A tryptophan sits at the edge of a small hydrophobic patch on this target, a transglycosylase SLT domain-containing protein from Acidiphilium. Aliphatic side chains lie beside its flat ring, and positively charged arginines border the patch. The binder was a helical minibinder of 68 residues. All structures here were computed, and the binding outcomes were judged from those models rather than measured.

Target sequence: MALAGCLLASPASSASTAIASQPLPPPGSSATVSSTGRHIAACIEAAASTWHISPVVIVILLHVEGGSLGAVHPNANGTVDIGPMQINQIWLPTLARHWHATVPQTYAELENSFCANVIAGTWILHKAIKAAHGHLWRGVAYYHSHTRVFEGEYLRAVLAEARHLRAEMRAHESGAS

Starting binder sequence: PTLADLDALAAAFRAVPNPTTEQMAEFTAEGYILAAAVFLGTEDEDVQEGAVERVDALVAEVEEERRR

The two are predicted to dock like this:
């Protein structure tokens, strides 16, 4: 699959240094893109390729987070989690800077654009893995929380989803042959 | 990571006298981190099942200690 089925290259290259010669297309331009299976897969593959994280990990987190376009879920601390990957609102100022957008525009993109949400969420996961010194599954736990109790609960859900996906793959292999 | 790493984690838990609530949460989190790494790092069903068995047993030991 070609690398850039979505808006991936632009958010990564604008993270710390301005790409002054060409504005990044706003992720909102993907609002005309259907949430169909082919577009979902292309967005996941593009995010996976950009940050060198297996697409399976992203799929597991999407299922574990249980989010969707339009989903906004409140947290006990007064913040909200936004969209398919349930990105916490504390990331809004940082993402707004990277996208050269306002905070309300960034909020709307995370809520309503699958590709924007997944690329942003996978970038946050990438940062969490770096904070975990390259340790993938500790980084996955950090994506959710740095509190050991919540990390354990999250990784329990991650393992359960991994088992579910493996069972589905085996069932399809048996039925297809 | 391997099934032996999960066995070593369980042995390390048993070696902690009177573990604190924070230590119990740490062993639980580390258990699932290792189990996920082992499970998703192989296509061998016996190893996958072994990872699930080991983390379930560790968590059961942690929960038993919590109830004391």
């Amino acid at each position: 699959m070609a690398l850039a089925g979505c808006l991936l290259a632009s958010p990564a290259s604008s993270a710390s240094t301005a790409i002054a010669s060409q504005p990044l297309p706003p992720p909102g331009s993907s609002a005309t893109v259907s949430s169909t299976g082919r577009h979902i897969a292309a967005c996941i593959e593009a995010a996976a390729s950009t940050w060198h994280i297996s697409p399976v990990v992203i799929v597991i987190l999407l299922h574990v987070e249980g989010g969707s376009l339009g989903a906004v879920h409140p947290n006990a601390n007064g913040t909200v989690d936004i969209g398919p990957m349930q990105i916490n609102q504390i990331w809004l100022p940082t993402l707004a800077r990277h996208w050269h957008a306002t905070v309300p525009q960034t909020y709307a993109e995370l809520e309503n654009s699958f590709c924007a949400n997944v690329i942003a969420g996978t970038w946050i996961l990438h940062k969490a893995i770096k904070a975990a010194h390259g340790h993938l599954w500790r980084g996955v736990a950090y994506y959710h929380s740095h509190t050991r109790v919540f990390e354990g609960e999250y990784l329990r859900a991650v393992l359960a989803e991994a088992r579910h996906l493996r069972a589905e793959m085996r069932a399809h292999e048996s039925g297809a042959s | 990571p391997t099934l032996a790493d999960l066995d070593a984690l369980a042995a390390a838990f048993r070696a902690v006298p009177n573990p604190t609530t924070e230590q119990m949460a740490e062993f639980t989190a580390e258990g699932y981190i290792l189990a996920a790494a082992v499970f998703l790092g192989t296509e061998d069903e016996d190893v996958q099942e072994g990872a699930v068995e080991r983390v379930d047993a560790l968590v059961a030991e942690v929960e038993e200690e919590r109830r004391r």

At the start, the binder's second helix lay across the patch. Its I33, A36 and L40 rested against the tryptophan, target W137, while its Y32 and F39 covered the target helix that carries L159. At one end, binder E30 formed salt bridges with target R138 and R148. At the other, E45 and Q48 of the binder's third helix met target R170.

## Variant 1: positions 25 and 33

A25->Q/I33->N gave a predicted loss against the starting design. Binder I33 had nestled against target W137, R138 and L155, which the polar asparagine only grazed, probably leaving hydrophobic surface poorly covered. Binder Q25 kept alanine's contact with target V149 but not R148, and binder E30 also lost its salt bridge to R148.

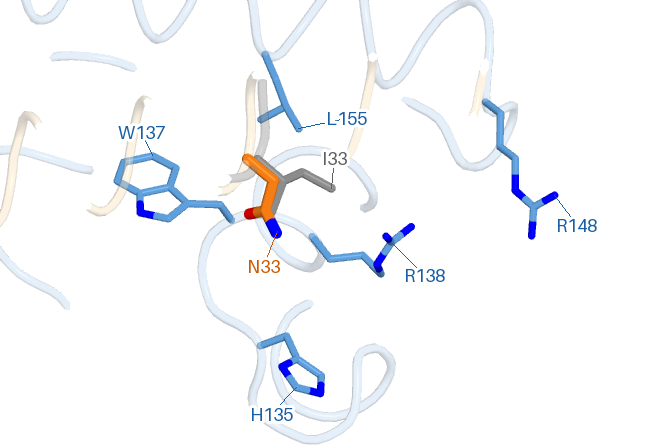
I33->N beside target W137, R138 and L155, with the old side chain gray, the new one orange and target residues blue. The close-ups each come from a single predicted structure, whose polar contacts are dashed; a bond that most other predictions lack is treated as absent in the text.

## Variant 2: positions 37 and 48

A large predicted loss followed A37->L/Q48->H. Binder A37 had only brushed target W137, while Q48 had hydrogen-bonded to target R170. Histidine may have been unable to reproduce that bond, but the variant could not be placed reliably, so its contacts are unknown.

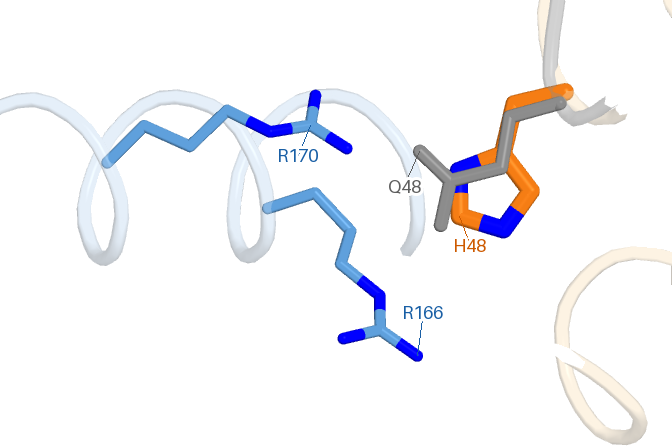
Q48->H near target R166 and R170, with the variant laid onto the earlier pose.

## Variant 3: positions 39 and 43

F39->Y/E43->Q came out as a predicted loss. Tyrosine touched the same target residues as phenylalanine: L159, A162, R163 and R166. In the binder's loop, position 43 lost its negative charge and still only skimmed R166. These unchanged contacts do not explain the result.

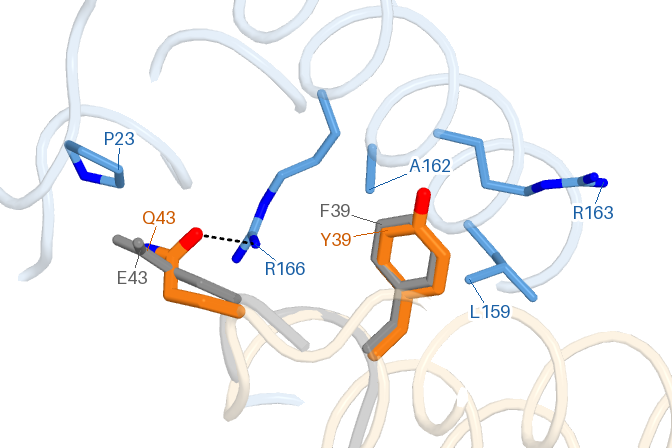
F39->Y and E43->Q with target L159, A162, R163 and R166.

## Variant 4: positions 35 and 45

With A35->L/E45->Y, the predicted loss was large. Binder A35 had made slight contact with target L159, and E45 had lain against target R170 in a salt bridge. No dependable pose emerged. Tyrosine's lack of charge is one possible cause, and the added bulk at 35 is another.

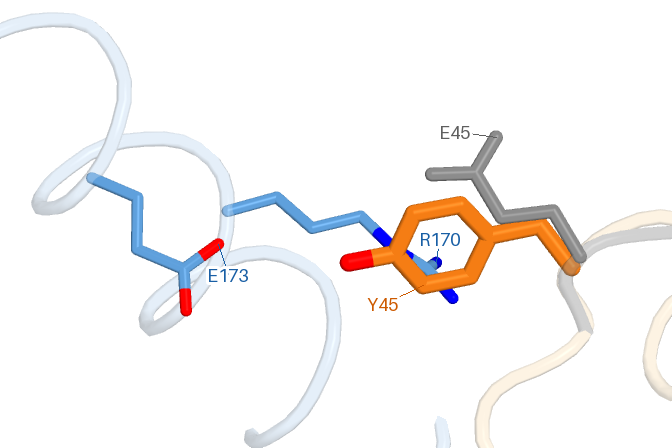
E45->Y near target R170 and E173, superimposed on the earlier pose.

## Variant 5: positions 39 and 60

F39->Y/A60->R produced a predicted loss. Tyrosine again kept phenylalanine's neighbors, and binder position 60 had no consistent target contact before or after. A salt bridge appeared between binder E26 and target R148 without rescuing the variant. Two losses sharing Y39 suggest that its hydroxyl was unwelcome, though it was never tested alone.

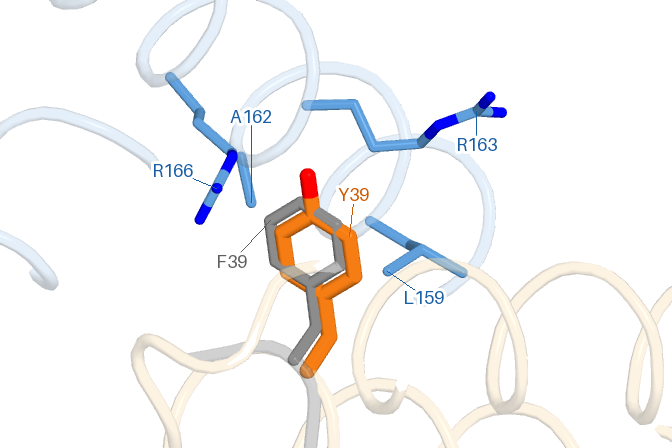
F39->Y among target L159, A162, R163 and R166.

## Variant 6: positions 36 and 45

A36->Y/E45->Y led to a large predicted loss, with no trustworthy placement of the binder. Tyrosine may have been too big for the spot where A36 met target W137. The second change again removed the glutamate that paired with target R170, so either could have been responsible.

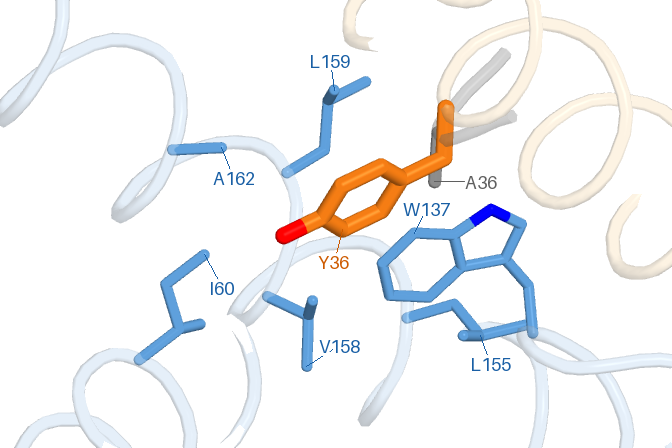
A36->Y with target W137, L155, V158 and L159.

## Variant 7: positions 25 and 48

The result of A25->S/Q48->V was a large predicted loss. Serine preserved alanine's contacts with target R148 and V149. Valine, short and nonpolar, gave up the hydrogen bond to target R170 and scarcely reached R166, which makes it the likelier cause. Elsewhere, binder L40 lost contact with target I60 and A162, although binder E26 gained a salt bridge to R148.

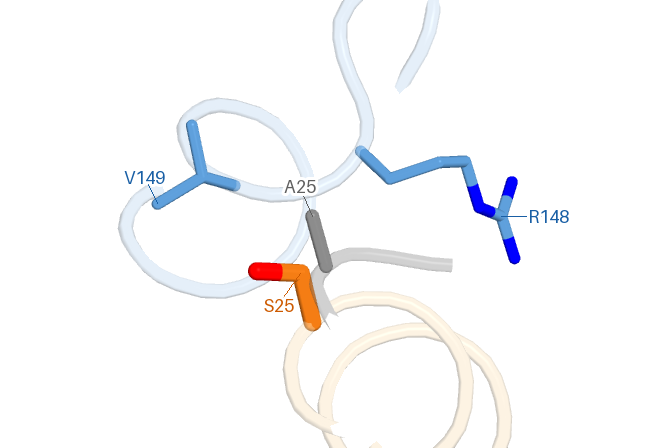
A25->S next to target R148 and V149.

## Variant 8: positions 32 and 39

Y32->F/F39->I brought a large predicted loss and left the pose uncertain. Binder Y32 had covered target G152, L155, R156 and L159, and F39 had continued along that helix to R166. Removing the hydroxyl from one and the broad ring from the other may have disrupted this long stretch of packing.

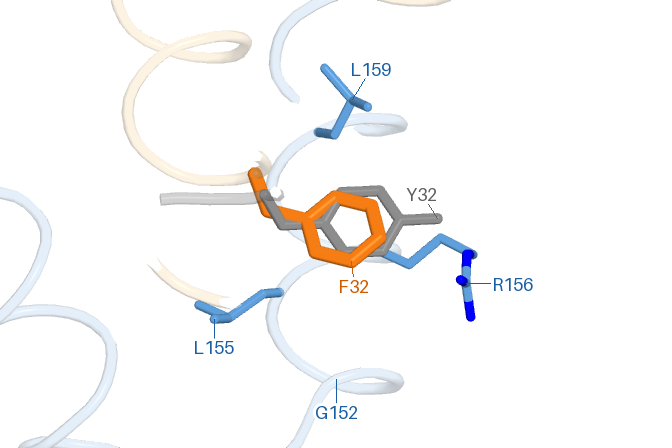
Y32->F with target G152, L155, R156 and L159.

## Variant 9: positions 29 and 33

For A29->L/I33->E, the prediction was a large loss. Binder A29 had lightly touched target R148, E151 and G152, perhaps with little room to grow. Glutamate put a charge where I33 had covered the nonpolar W137 and L155 of the target. Both explanations are tentative, since the variant had no reliable pose.

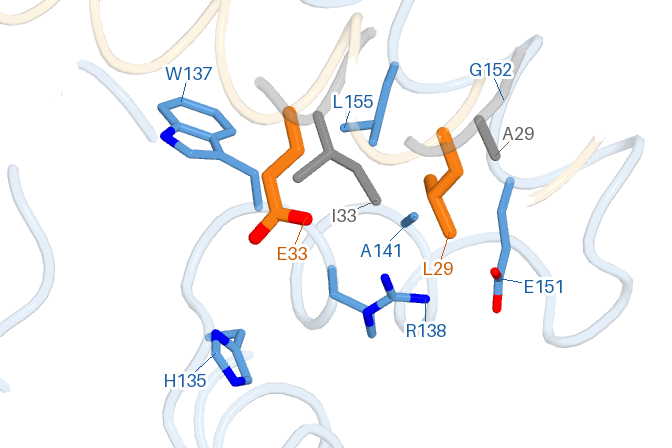
I33->E and A29->L with target W137, R138, E151, G152 and L155.

## Variant 10: positions 37 and 40

A37->V/L40->Y also registered a large predicted loss, and its contacts could not be read with confidence. Binder L40 had sat among target I60, W137 and A162, a nonpolar setting that may not suit a hydroxyl. Valine, replacing an alanine at the fringe of W137, is also less favorable in a helix.

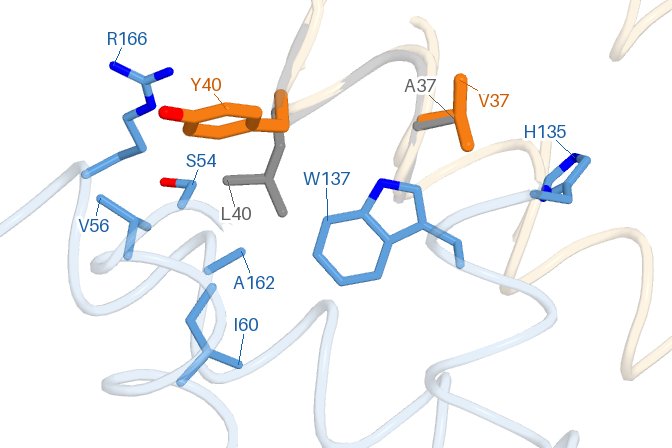
L40->Y and A37->V near target I60, W137 and A162, overlaid on the earlier pose.

## Variant 11: positions 22 and 48

E22->A/Q48->E delivered a large predicted gain. Where glutamine had hydrogen-bonded to target R170, the similarly sized but negative glutamate formed salt bridges with both R166 and R170. Backbone hydrogen bonds appeared between binder F39 and target R166 and between binder E43 and target R170, while binder E26 paired with target R148.

Position 22 had no steady contact in either form, so E48 is the more plausible contributor, though it was not isolated. Both changes were carried forward into the new best design so far.

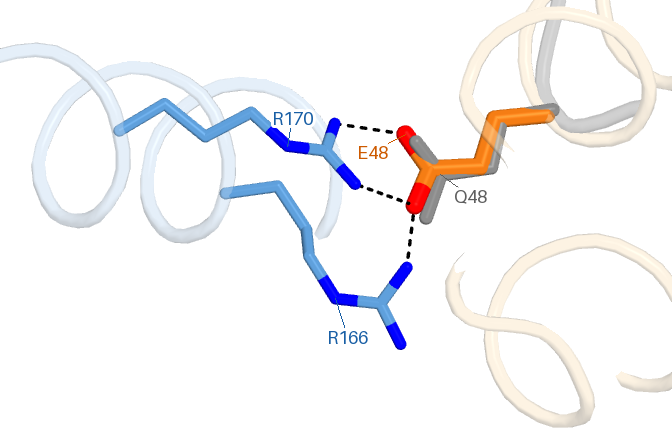
Q48->E with target R166 and R170.

## Variant 12: positions 25 and 36

Against that new design, A25->W/A36->F showed a large predicted loss. Big aromatic groups replaced two alanines, one beside target R148 and V149 and the other against W137. Crowding is a reasonable guess, but there was no convincing pose in which to check it.

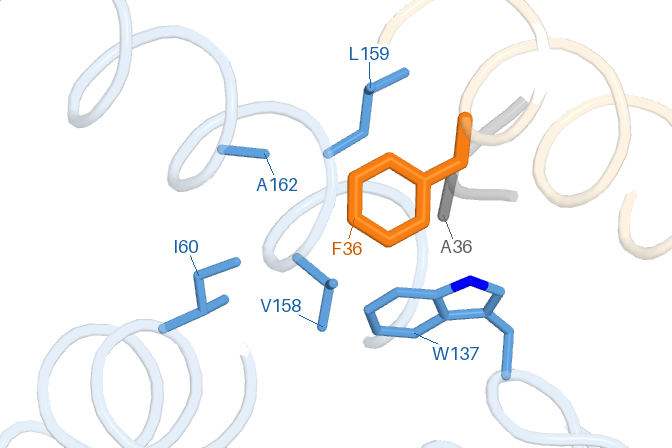
A36->F with target I60, W137, V158, L159 and A162.

## Variant 13: positions 42 and 48

T42->M/E48->W ended in a large predicted loss, with the binder's placement unresolved. Its loop residue T42 had made a backbone hydrogen bond with target R166, and E48 had bridged R166 and R170. Bulky, neutral tryptophan cannot form those salt bridges, and methionine may have altered the loop.

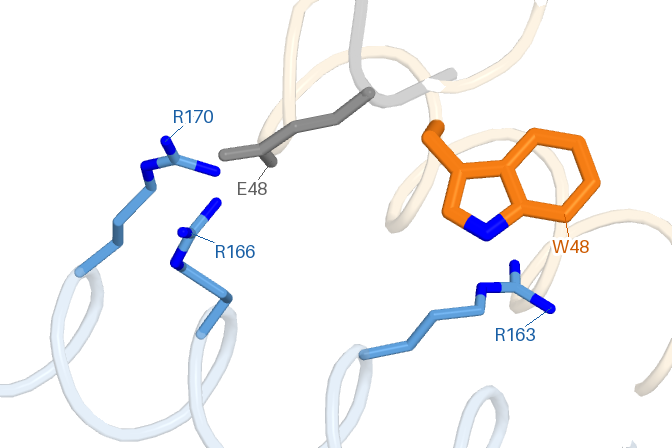
E48->W near target R163, R166 and R170, placed on the earlier pose.

## Variant 14: positions 30 and 36

A large predicted loss came with E30->R/A36->G, and no reliable pose was found. Arginine probably faced repulsion from target R138 and R148, the former partners of binder E30. Glycine removed the methyl group that had touched target W137, and it also tends to loosen helices.

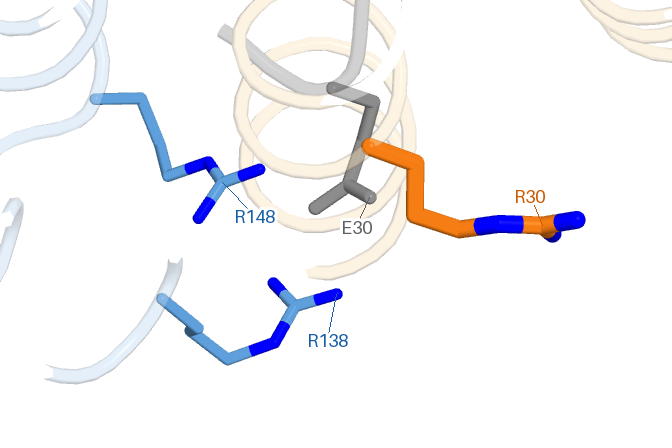
E30->R beside target R138 and R148, with the variant set onto the earlier pose.

## Variant 15: positions 36 and 40

A36->L/L40->F yielded a predicted gain. Alanine had packed only against target W137, whereas leucine also reached L155, V158 and L159, apparently filling spare hydrophobic space. Binder F40 kept the old leucine's contacts with target I60, W137 and A162, and binder V52 gained one with L159. The credit cannot be divided between the two changes, and both were kept in the best design so far.

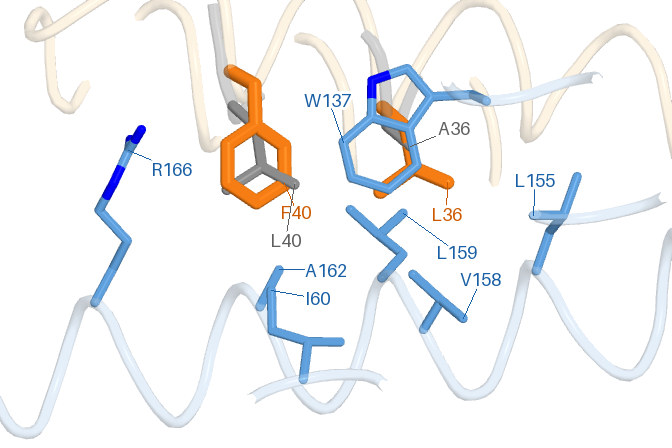
L40->F and A36->L among target I60, W137, L155, V158, L159 and A162.

## Variant 16: positions 28 and 40

T28->S/F40->W left predicted binding essentially unchanged. Serine dropped threonine's faint contact with target G152. Tryptophan stayed on target W137 but traded I60 and A162 for V56 and V57, and binder V52 came away from target L159. One set of hydrophobic contacts seems to have substituted for another, and neither change was kept.

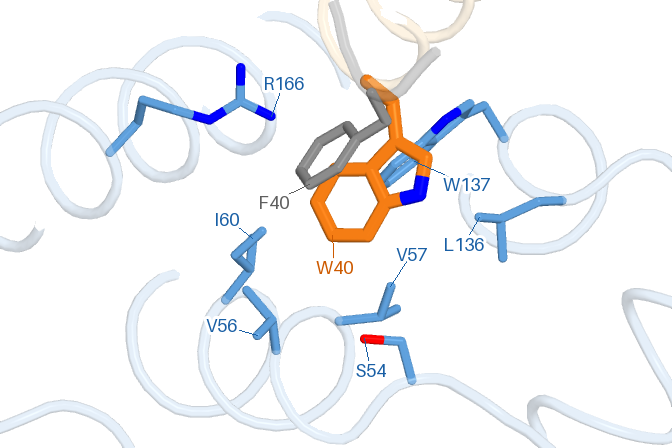
F40->W with target V56, V57, I60 and W137.

## Variant 17: positions 39 and 40

F39->Y/F40->L resulted in a large predicted loss, and the binder took a different pose. Its residue 39 left target L159, A162, R163 and R166 for W137, R138 and L155, giving up the backbone hydrogen bond. Residue 40 moved from target I60, W137 and A162 to L155, R156 and L159. Leucine at 40 had suited the original pose earlier, which casts suspicion on tyrosine or the combination.

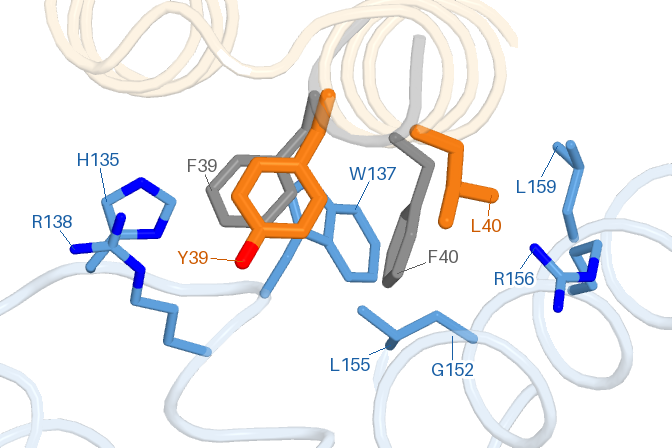
F39->Y and F40->L near target W137, R138, L155, R156 and L159, with the old binder laid onto the new pose.

## Variant 18: positions 37 and 48

A37->I/E48->Y was predicted to be about neutral and was not carried forward. Isoleucine, like alanine, hardly touched target W137. Tyrosine lost glutamate's salt bridges but still lay against target R166 and hydrogen-bonded to R170. Binder E49 gained packing against target R163, while binder E45 lost its packing against R170. A negative charge at 48 therefore appears dispensable if the side chain engages both arginines in another way.

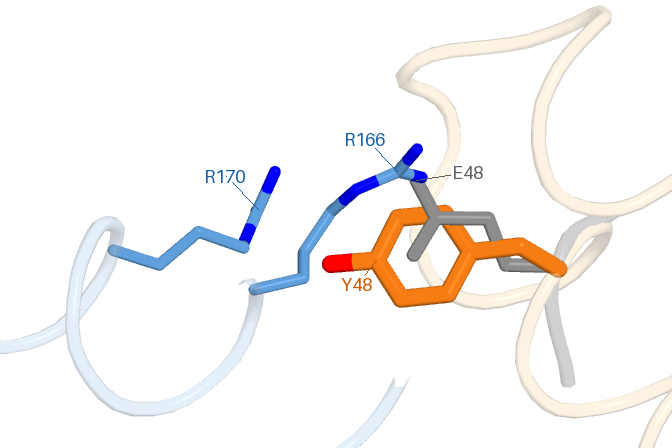
E48->Y with target R166 and R170.

## The best design overall

Variant 15 ranked best, carrying E22->A/A36->L/L40->F/Q48->E relative to the start. Together these gave a large predicted gain and a confidently modelled interface.

Final binder sequence: PTLADLDALAAAFRAVPNPTTAQMAEFTAEGYILALAVFFGTEDEDVEEGAVERVDALVAEVEEERRR

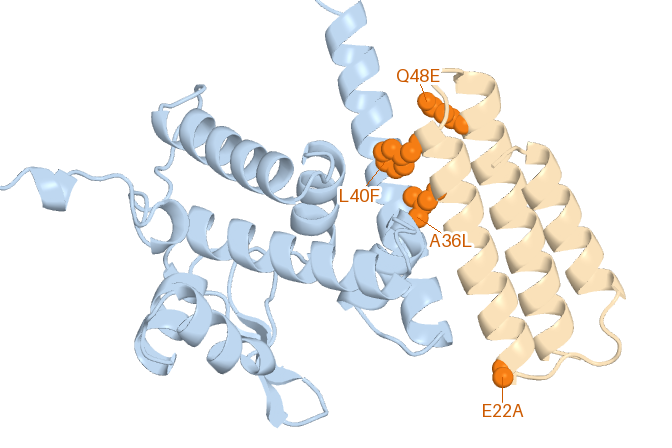
The whole final complex, with the target pale blue, the binder pale orange and side chains that differ from the start as orange spheres.

## What this target wants

The predictions favored a hydrophobic face on the binder's second helix. I33, L36 and F40 surrounded target W137, while the rings of Y32 and F39 lay along the target helix from G152 to R166. Position 36 did best with a medium-sized aliphatic side chain, and position 40 with a large aromatic one, either phenylalanine or tryptophan.

Around that core, the models favored partners for the target's arginines. Binder E26 and E30 met target R148, with E30 also reaching R138. At the opposite end, binder E45 paired with target R170, E48 with R166 and R170, and E49 with R163. Tyrosine was a comparable option at 48 when accompanied by I37.

Because changes came in pairs, the warnings are less certain for any single residue. The predictions argue against polar or charged residues at binder position 33, giving up the acids at 30 or 45, and tyrosine at 39 or 40. Large predicted losses also accompanied glycine or aromatic rings at 36, isoleucine at 39, and histidine, valine or tryptophan at 48. The favored binder covered the patch with closely fitting nonpolar side chains and met the arginines at both ends with glutamates.